# Shaping a minibinder for a barstar-domain protein

A lone arginine, carried on a loop, is the only positively charged side chain at this binding site. Around it lie a helical glutamate, several alanines and loops whose backbone offers hydrogen bonds. The target is a barstar (barnase inhibitor) domain-containing protein from Aeromicrobium.

Target sequence: MTATFASVLAGLVSPGVYTWRGSRDRDLATEATAAGWRALTLDTRGAVSFEDFYDEVAASWALPDWFGRNLDALFDVLAELTEQRTLIVWDGLRELADVDPVQTSAVVEVLRDATGQASTLVVVVRDELDVSEFDGLL

The starting design is a 65-residue minibinder: MSKKEKFLETDLFKNAPPDIAKQFLDYIDKMTGEEILKELLKKQGSMKKEDFEMKLKLYDEYKKQ

Predicted starting complex, target first:
Amino acid sequence: MTATFASVLAGLVSPGVYTWRGSRDRDLATEATAAGWRALTLDTRGAVSFEDFYDEVAASWALPDWFGRNLDALFDVLAELTEQRTLIVWDGLRELADVDPVQTSAVVEVLRDATGQASTLVVVVRDELDVSEFDGLL
Amino acid sequence: MSKKEKFLETDLFKNAPPDIAKQFLDYIDKMTGEEILKELLKKQGSMKKEDFEMKLKLYDEYKKQ
Repeated sequence: MTATFASVLAGLVSPGVYTWRGSRDRDLATEATAAGWRALTLDTRGAVSFEDFYDEVAASWALPDWFGRNLDALFDVLAELTEQRTLIVWDGLRELADVDPVQTSAVVEVLRDATGQASTLVVVVRDELDVSEFDGLL
Repeated sequence: MSKKEKFLETDLFKNAPPDIAKQFLDYIDKMTGEEILKELLKKQGSMKKEDFEMKLKLYDEYKKQ
């Protein structure tokens, strides 16, 4: 079953980690903001090492210099984000996985755990290939 | 064909309840795509659940075009 993006923003579909199956032209962050959600982006398409992931998270989400740059710290950030409705749009999961599949898998599990604990956090992954272990979102 | 014209040809629009389809066309004629979503969410509490859900499906279909 493939959920629709507007139904997620309306609170009608469970939060979680989804793979985007709709048009690449659709501006998800702008729609989320219009719907009253905080929109955050994460772009790891240019990653050449796993440390680039933490650089992108810290920069894109405006995290302070003392951000721990580890999975426990990431989970704590995500847990704090659940205090308001938050959409994260992640471009470049496959590129990051090519660089470091073990750590990327661990990040994915942190995202699953964080979205599973709150109704207010949704992660949408966008890749060039439509092959994913996540439920689809249109 | 325009985005609106493509939308009107979809099975979802053609099979929608006529009053809901008409109300949704009024949104398209008066406002932009993101404005439609904001308006639907603003009015969520003032309509039947199934009507709201149909309008959200129409919105997503329109955004595909």

Binder helix 4 lies against target A10, T30, E31 and A35, while helix 5 meets target T4, A6, S7, A10, L12, E31 and the arginine, R26. Each mutant is made from the running best, initially the starting design, and compared with it. All structures and binding effects here are computed predictions, not experimental measurements.

## 1. Positions 41 and 60

Problem: What happens when the binder takes L to K at position 41 and D to K at position 60?

Solution: The mutant is predicted to bind more weakly, with no reliable pose. Binder L41 covers target A10 and A35, and binder D60 forms a salt bridge with target R26. Lysine probably suits neither nonpolar alanines nor a like charge, though the two effects cannot be separated.

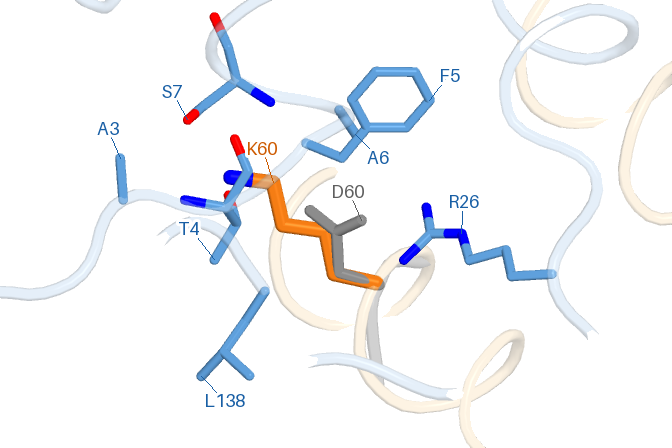
D to K at position 60, overlaid on the earlier pose, with the old side chain gray, the new one orange and target residues, including T4, A6 and R26, blue. Dashes in these pictures mark polar contacts in a single prediction; the discussion ignores those that don't recur across predictions.

## 2. Position 37

Problem: How does L to P at position 37, in helix 4, affect binding?

Solution: Weaker binding is predicted, and the binder's placement becomes uncertain. Its L37 rests against target E31. Proline has less reach and lacks the backbone NH that a helix uses, so it may disturb both contact and helix.

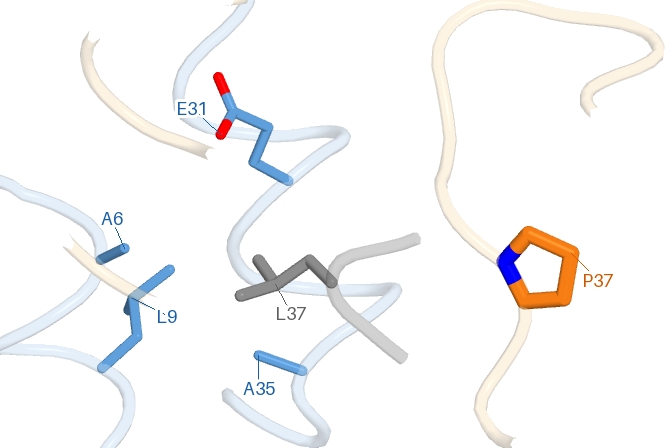
L to P at position 37, overlaid on the earlier pose near target E31 and A35.

## 3. Position 37

Problem: What about L to V at position 37?

Solution: This mutant is also predicted to bind more weakly and has no dependable pose. Valine is nonpolar but shorter and less comfortable in helices. Both substitutions suggest that leucine supplies reach toward target E31, helix stability, or both.

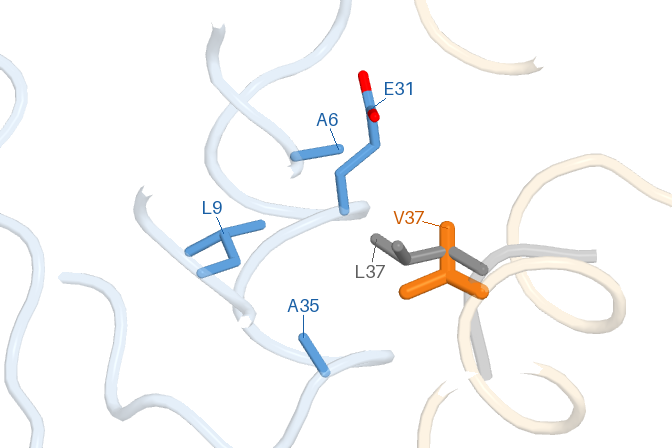
L to V at position 37, overlaid on the earlier pose near target L9 and E31.

## 4. Positions 60 and 63

Problem: What follows from D to P at position 60 with K to G at position 63?

Solution: The pair is predicted to bind more weakly, without a settled arrangement. Binder D60 hydrogen-bonds to target T4 and the A6 backbone, while binder K63 lies against target R26 and E31. The substitutions remove both side chains and may also loosen helix 5.

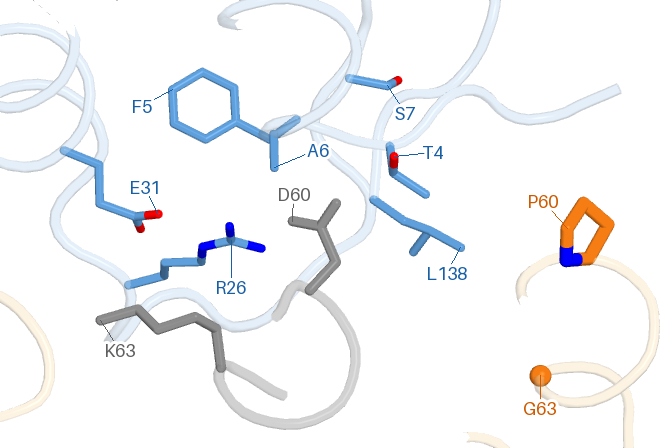
D to P at position 60 and K to G at position 63, overlaid on the earlier pose near target T4, R26 and E31.

## 5. Positions 38 and 63

Problem: How does the binder respond to K to F at position 38 and K to Y at position 63?

Solution: It is predicted to bind more weakly. Binder K38 only grazes target A34, and binder K63 lies along target R26 and E31. Rigid rings may fit poorly where flexible chains sit, but there is no trustworthy structure to check.

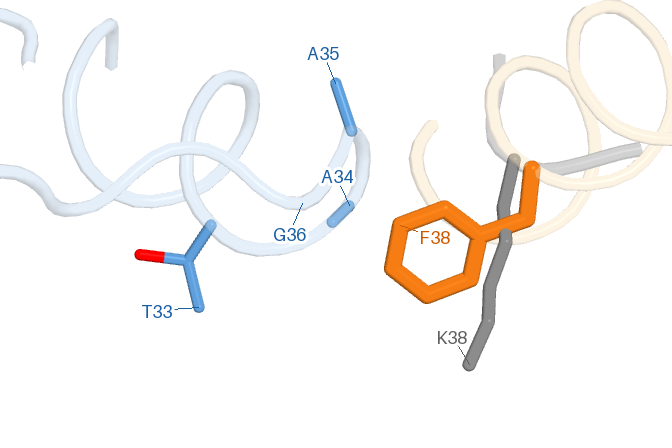
K to F at position 38, overlaid on the earlier pose near target A34 and A35.

## 6. Position 34

Problem: What does E to D at position 34, in helix 4, do?

Solution: Predicted binding is weaker, and the pose is unresolved. Binder E34 leans on target T30 and E31. Aspartate keeps the negative charge on a shorter chain, plausibly losing packing while still repelling target E31.

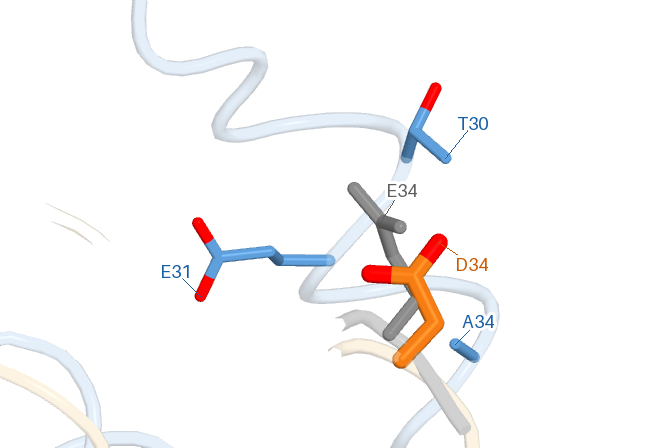
E to D at position 34, with target T30, E31 and A34.

## 7. Positions 52 and 63

Problem: What comes of F to D at position 52 with K to H at position 63?

Solution: The mutant is predicted to bind more weakly and cannot be placed with confidence. Binder F52 covers target A10 and L12, a nonpolar patch where burying a charge is probably costly. The histidine may contribute too.

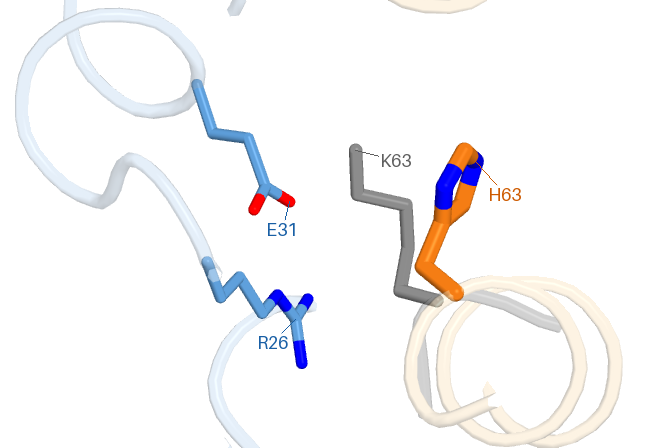
K to H at position 63, overlaid on the earlier pose near target R26 and E31.

## 8. Position 63

Problem: What is the effect of K to M at position 63?

Solution: This mutant is predicted to bind far more tightly and becomes the running best. Methionine touches target R26 and E31 just as lysine does, so the likely benefit is packing without a positive charge beside the arginine. Elsewhere, binder K38 settles against target A34 and binder Q44 hydrogen-bonds to the target A10 backbone, while binder E34 leaves target E31.

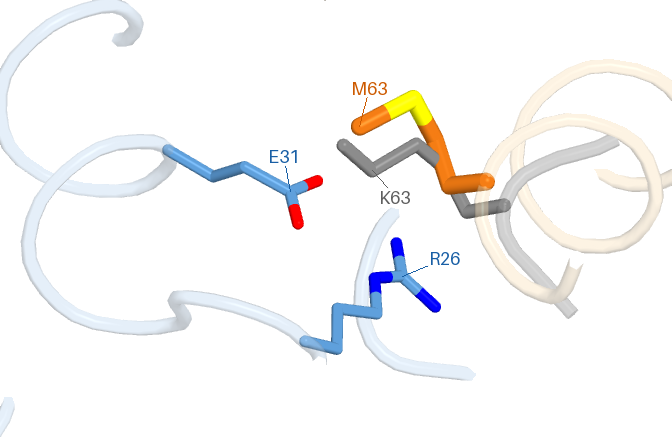
K to M at position 63, with target R26 and E31.

## 9. Position 56

Problem: How does L to M at position 56, in helix 5, fare?

Solution: It is predicted to bind far more weakly. Leucine touches target A6 and S7, whereas methionine keeps only A6, and binder Y59 stops packing against target E31. Leucine's compact branch may seat the helix better than a flexible chain does.

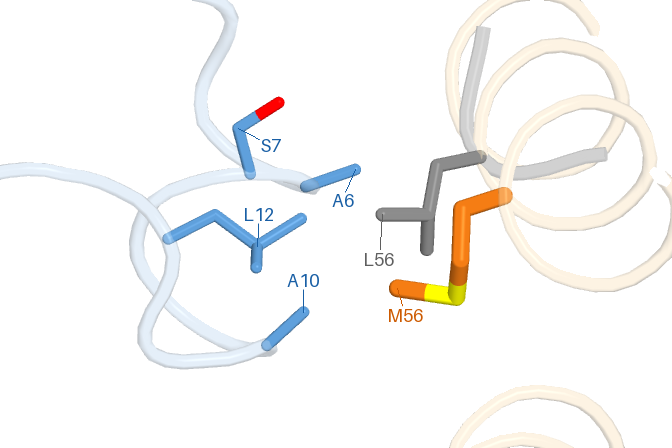
L to M at position 56, with target A6 and S7.

## 10. Position 34

Problem: What changes with E to L at position 34?

Solution: Tighter binding is predicted, and the substitution joins M63 in the running best. Leucine keeps glutamate's contacts with target T30 and A34 and adds target E31, although binder L56 slips off target S7. An uncharged chain can presumably lie along E31 without the repulsion that glutamate or aspartate would meet.

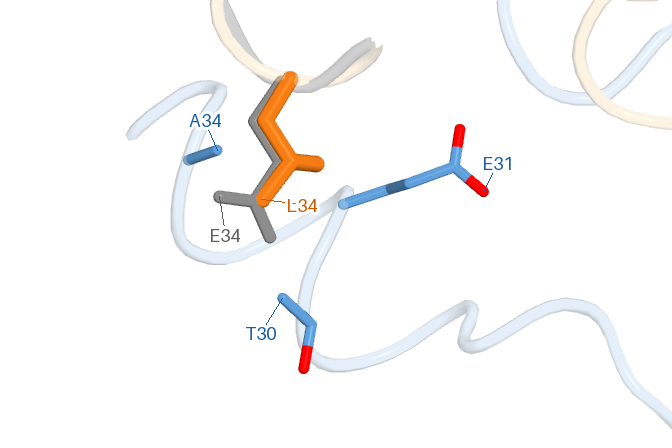
E to L at position 34, with target T30, E31 and A34.

## 11. Position 53

Problem: Where does E to W at position 53, in helix 5, lead?

Solution: The mutant is predicted to bind more weakly. Glutamate only brushes target L12, while tryptophan lies against target S7 and L12, and binder L56 regains S7. These added contacts do not explain the result.

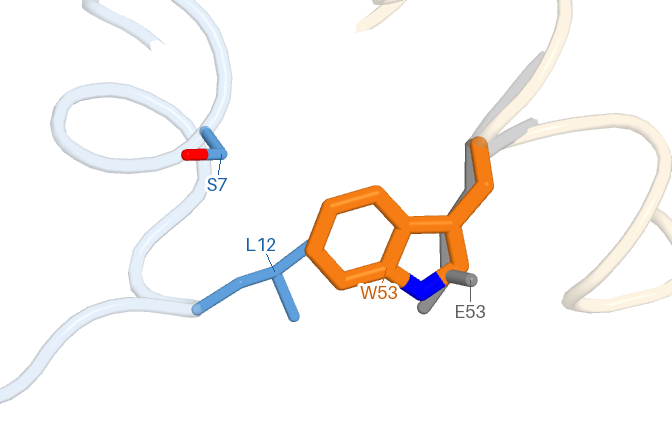
E to W at position 53, with target S7 and L12.

## 12. Position 44

Problem: What does Q to V at position 44, in a binder loop, bring?

Solution: Far weaker binding is predicted, with no convincing pose. Glutamine hydrogen-bonds to the backbone of target A10. Valine's short, nonpolar side chain cannot, which probably removes an anchor.

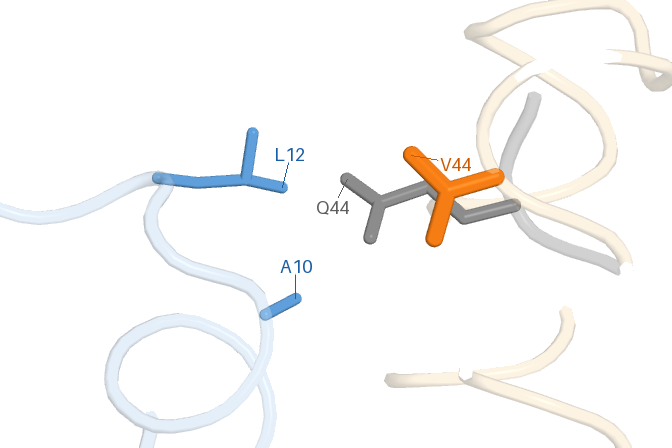
Q to V at position 44, overlaid on the earlier pose near target A10 and L12.

## 13. Positions 56 and 60

Problem: How do L to D at position 56 and D to E at position 60 act together?

Solution: The mutant is predicted to bind far more weakly, and its orientation is uncertain. One substitution puts a charge where leucine covers target A6. The other lengthens the acid that engages target T4, A6 and R26, possibly misaligning it. Either could be responsible.

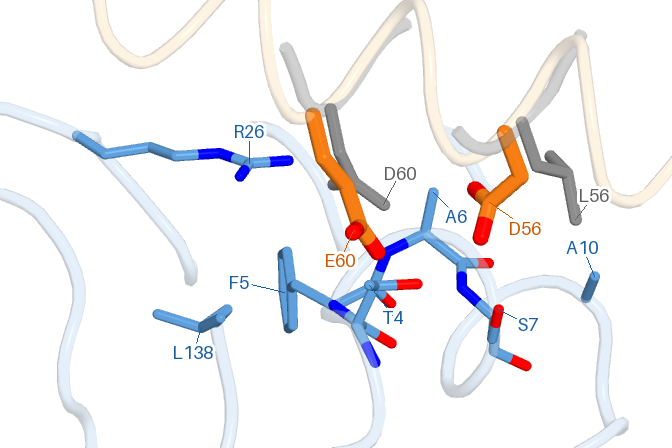
L to D at position 56 and D to E at position 60, overlaid on the earlier pose near target T4, A6 and R26.

## 14. Position 60

Problem: What results from D to I at position 60?

Solution: The binder is predicted to bind far more weakly, again lacking a reliable pose. Isoleucine can reproduce neither the hydrogen bonds to target T4 and the A6 backbone nor the salt bridge to target R26. This single substitution suggests that the polar network matters, consistent with the paired changes at this position.

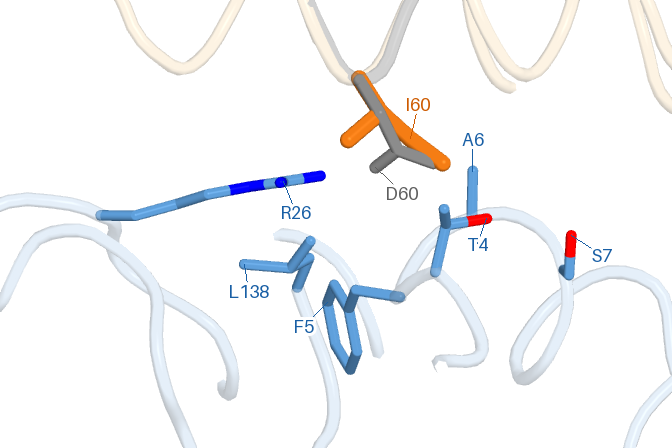
D to I at position 60, overlaid on the earlier pose near target T4, A6 and R26.

## 15. Positions 38 and 64

Problem: What happens with K to Q at position 38 and K to N at position 64?

Solution: The pair is predicted to bind more tightly, and both enter the running best. Binder Q38 keeps lysine's packing against target A34 and adds a hydrogen bond to its backbone. Whereas binder K64 has no steady partner, N64 touches target G22 and hydrogen-bonds to target R26 and the S23 backbone. Binder D60 also regains packing against target T4. Neutral amides seem to suit these polar groups, but neither substitution can take the credit alone.

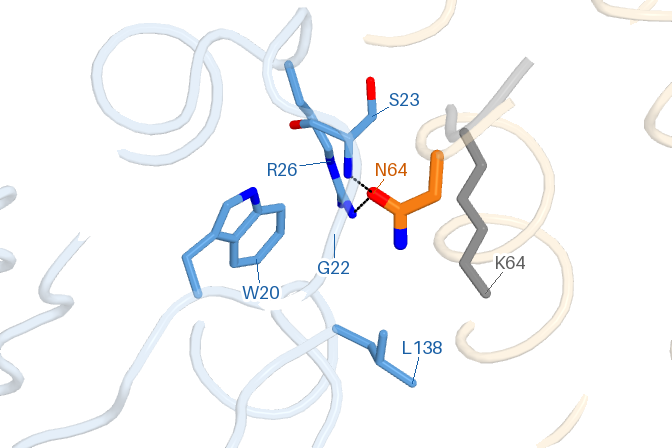
K to N at position 64, with target G22, S23 and R26.

## 16. Position 63

Problem: How does M to L at position 63 compare?

Solution: It is predicted to bind about as tightly, and the running best keeps methionine. Both side chains rest on target R26 here, suggesting that an uncharged aliphatic chain matters more than the sulfur.

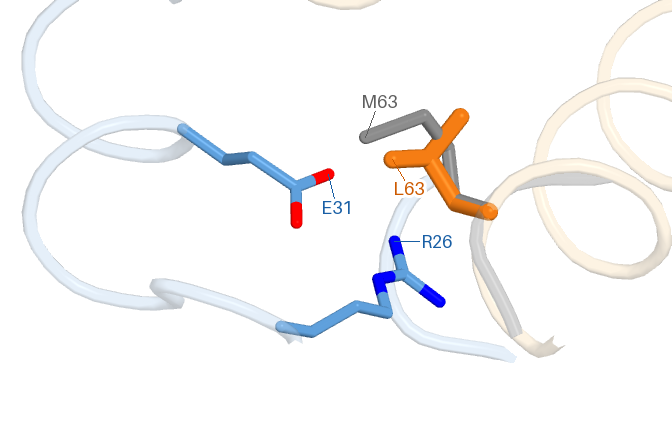
M to L at position 63, with target R26 and E31.

## 17. Positions 38 and 64

Problem: What follows from Q to I at position 38 and N to L at position 64?

Solution: Predicted binding is far weaker. Isoleucine still touches target A34 but loses the backbone hydrogen bond. Leucine gives up asparagine's hydrogen bonds and its packing against target G22, merely skimming target S23. Lost polar contacts at one or both positions are the likely cause.

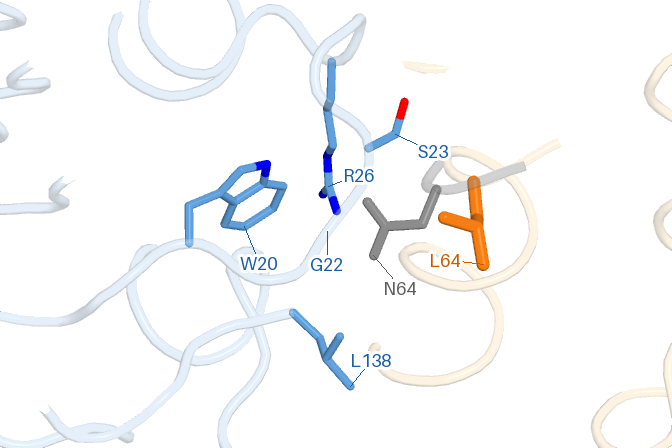
N to L at position 64, with target G22, S23 and R26.

## 18. Positions 56 and 64

Problem: What about L to I at position 56 with N to L at position 64?

Solution: This mutant is predicted to bind far more weakly. Isoleucine keeps target A6 and adds S7, but binder L64 only brushes target G22 and S23 and makes neither of asparagine's hydrogen bonds. Sharing L64 with the previous mutant casts suspicion on that substitution, although isoleucine's different branching may also cost something.

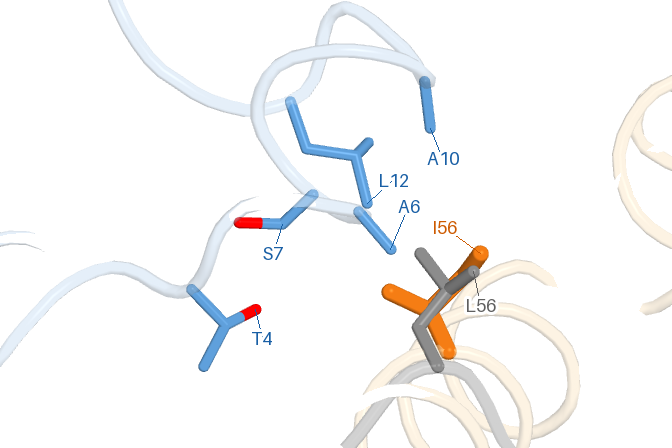
L to I at position 56, with target A6 and S7.

## The overall best design

Mutant 15 is the overall best and is predicted to bind far more tightly than the starting design. It carries E to L at position 34, K to Q at position 38, K to M at position 63 and K to N at position 64.

Final sequence: MSKKEKFLETDLFKNAPPDIAKQFLDYIDKMTGLEILQELLKKQGSMKKEDFEMKLKLYDEYMNQ

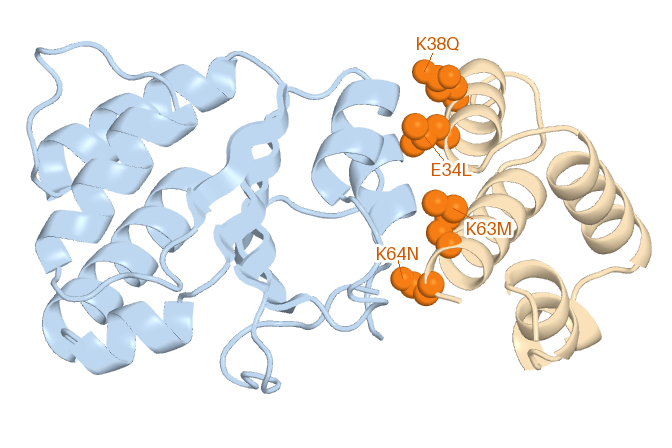
The whole final complex, with the target pale blue, the binder pale orange and the side chains that differ from the start as orange spheres.

## What this target wants from a binder

Around target R26, the predictions favor three kinds of side chain on binder helix 5. Aspartate at position 60 pairs with the arginine and hydrogen-bonds to target T4 and the A6 backbone. Methionine or leucine at position 63 packs against the arginine without adding charge. Asparagine at position 64, favored together with glutamine at position 38, reaches both the arginine and the target S23 backbone.

Along the target's helices, the predictions favor nonpolar cover: binder L34 and L37 beside target E31, binder L41 and F52 around target A10, and binder L56 on target A6. Polar groups complete the fit, with binder Y59 hydrogen-bonding to target E31, and binder Q38 and Q44 to the backbone of target A34 and A10, respectively.

The predictions argue against like charges beside target R26 or E31, charges over the alanines, proline or glycine in the contacting helices, and nonpolar replacements for hydrogen-bonding side chains. Shape also counts, since valine at binder position 37, methionine at 56 and tryptophan at 53 each weaken predicted binding despite being hydrophobic.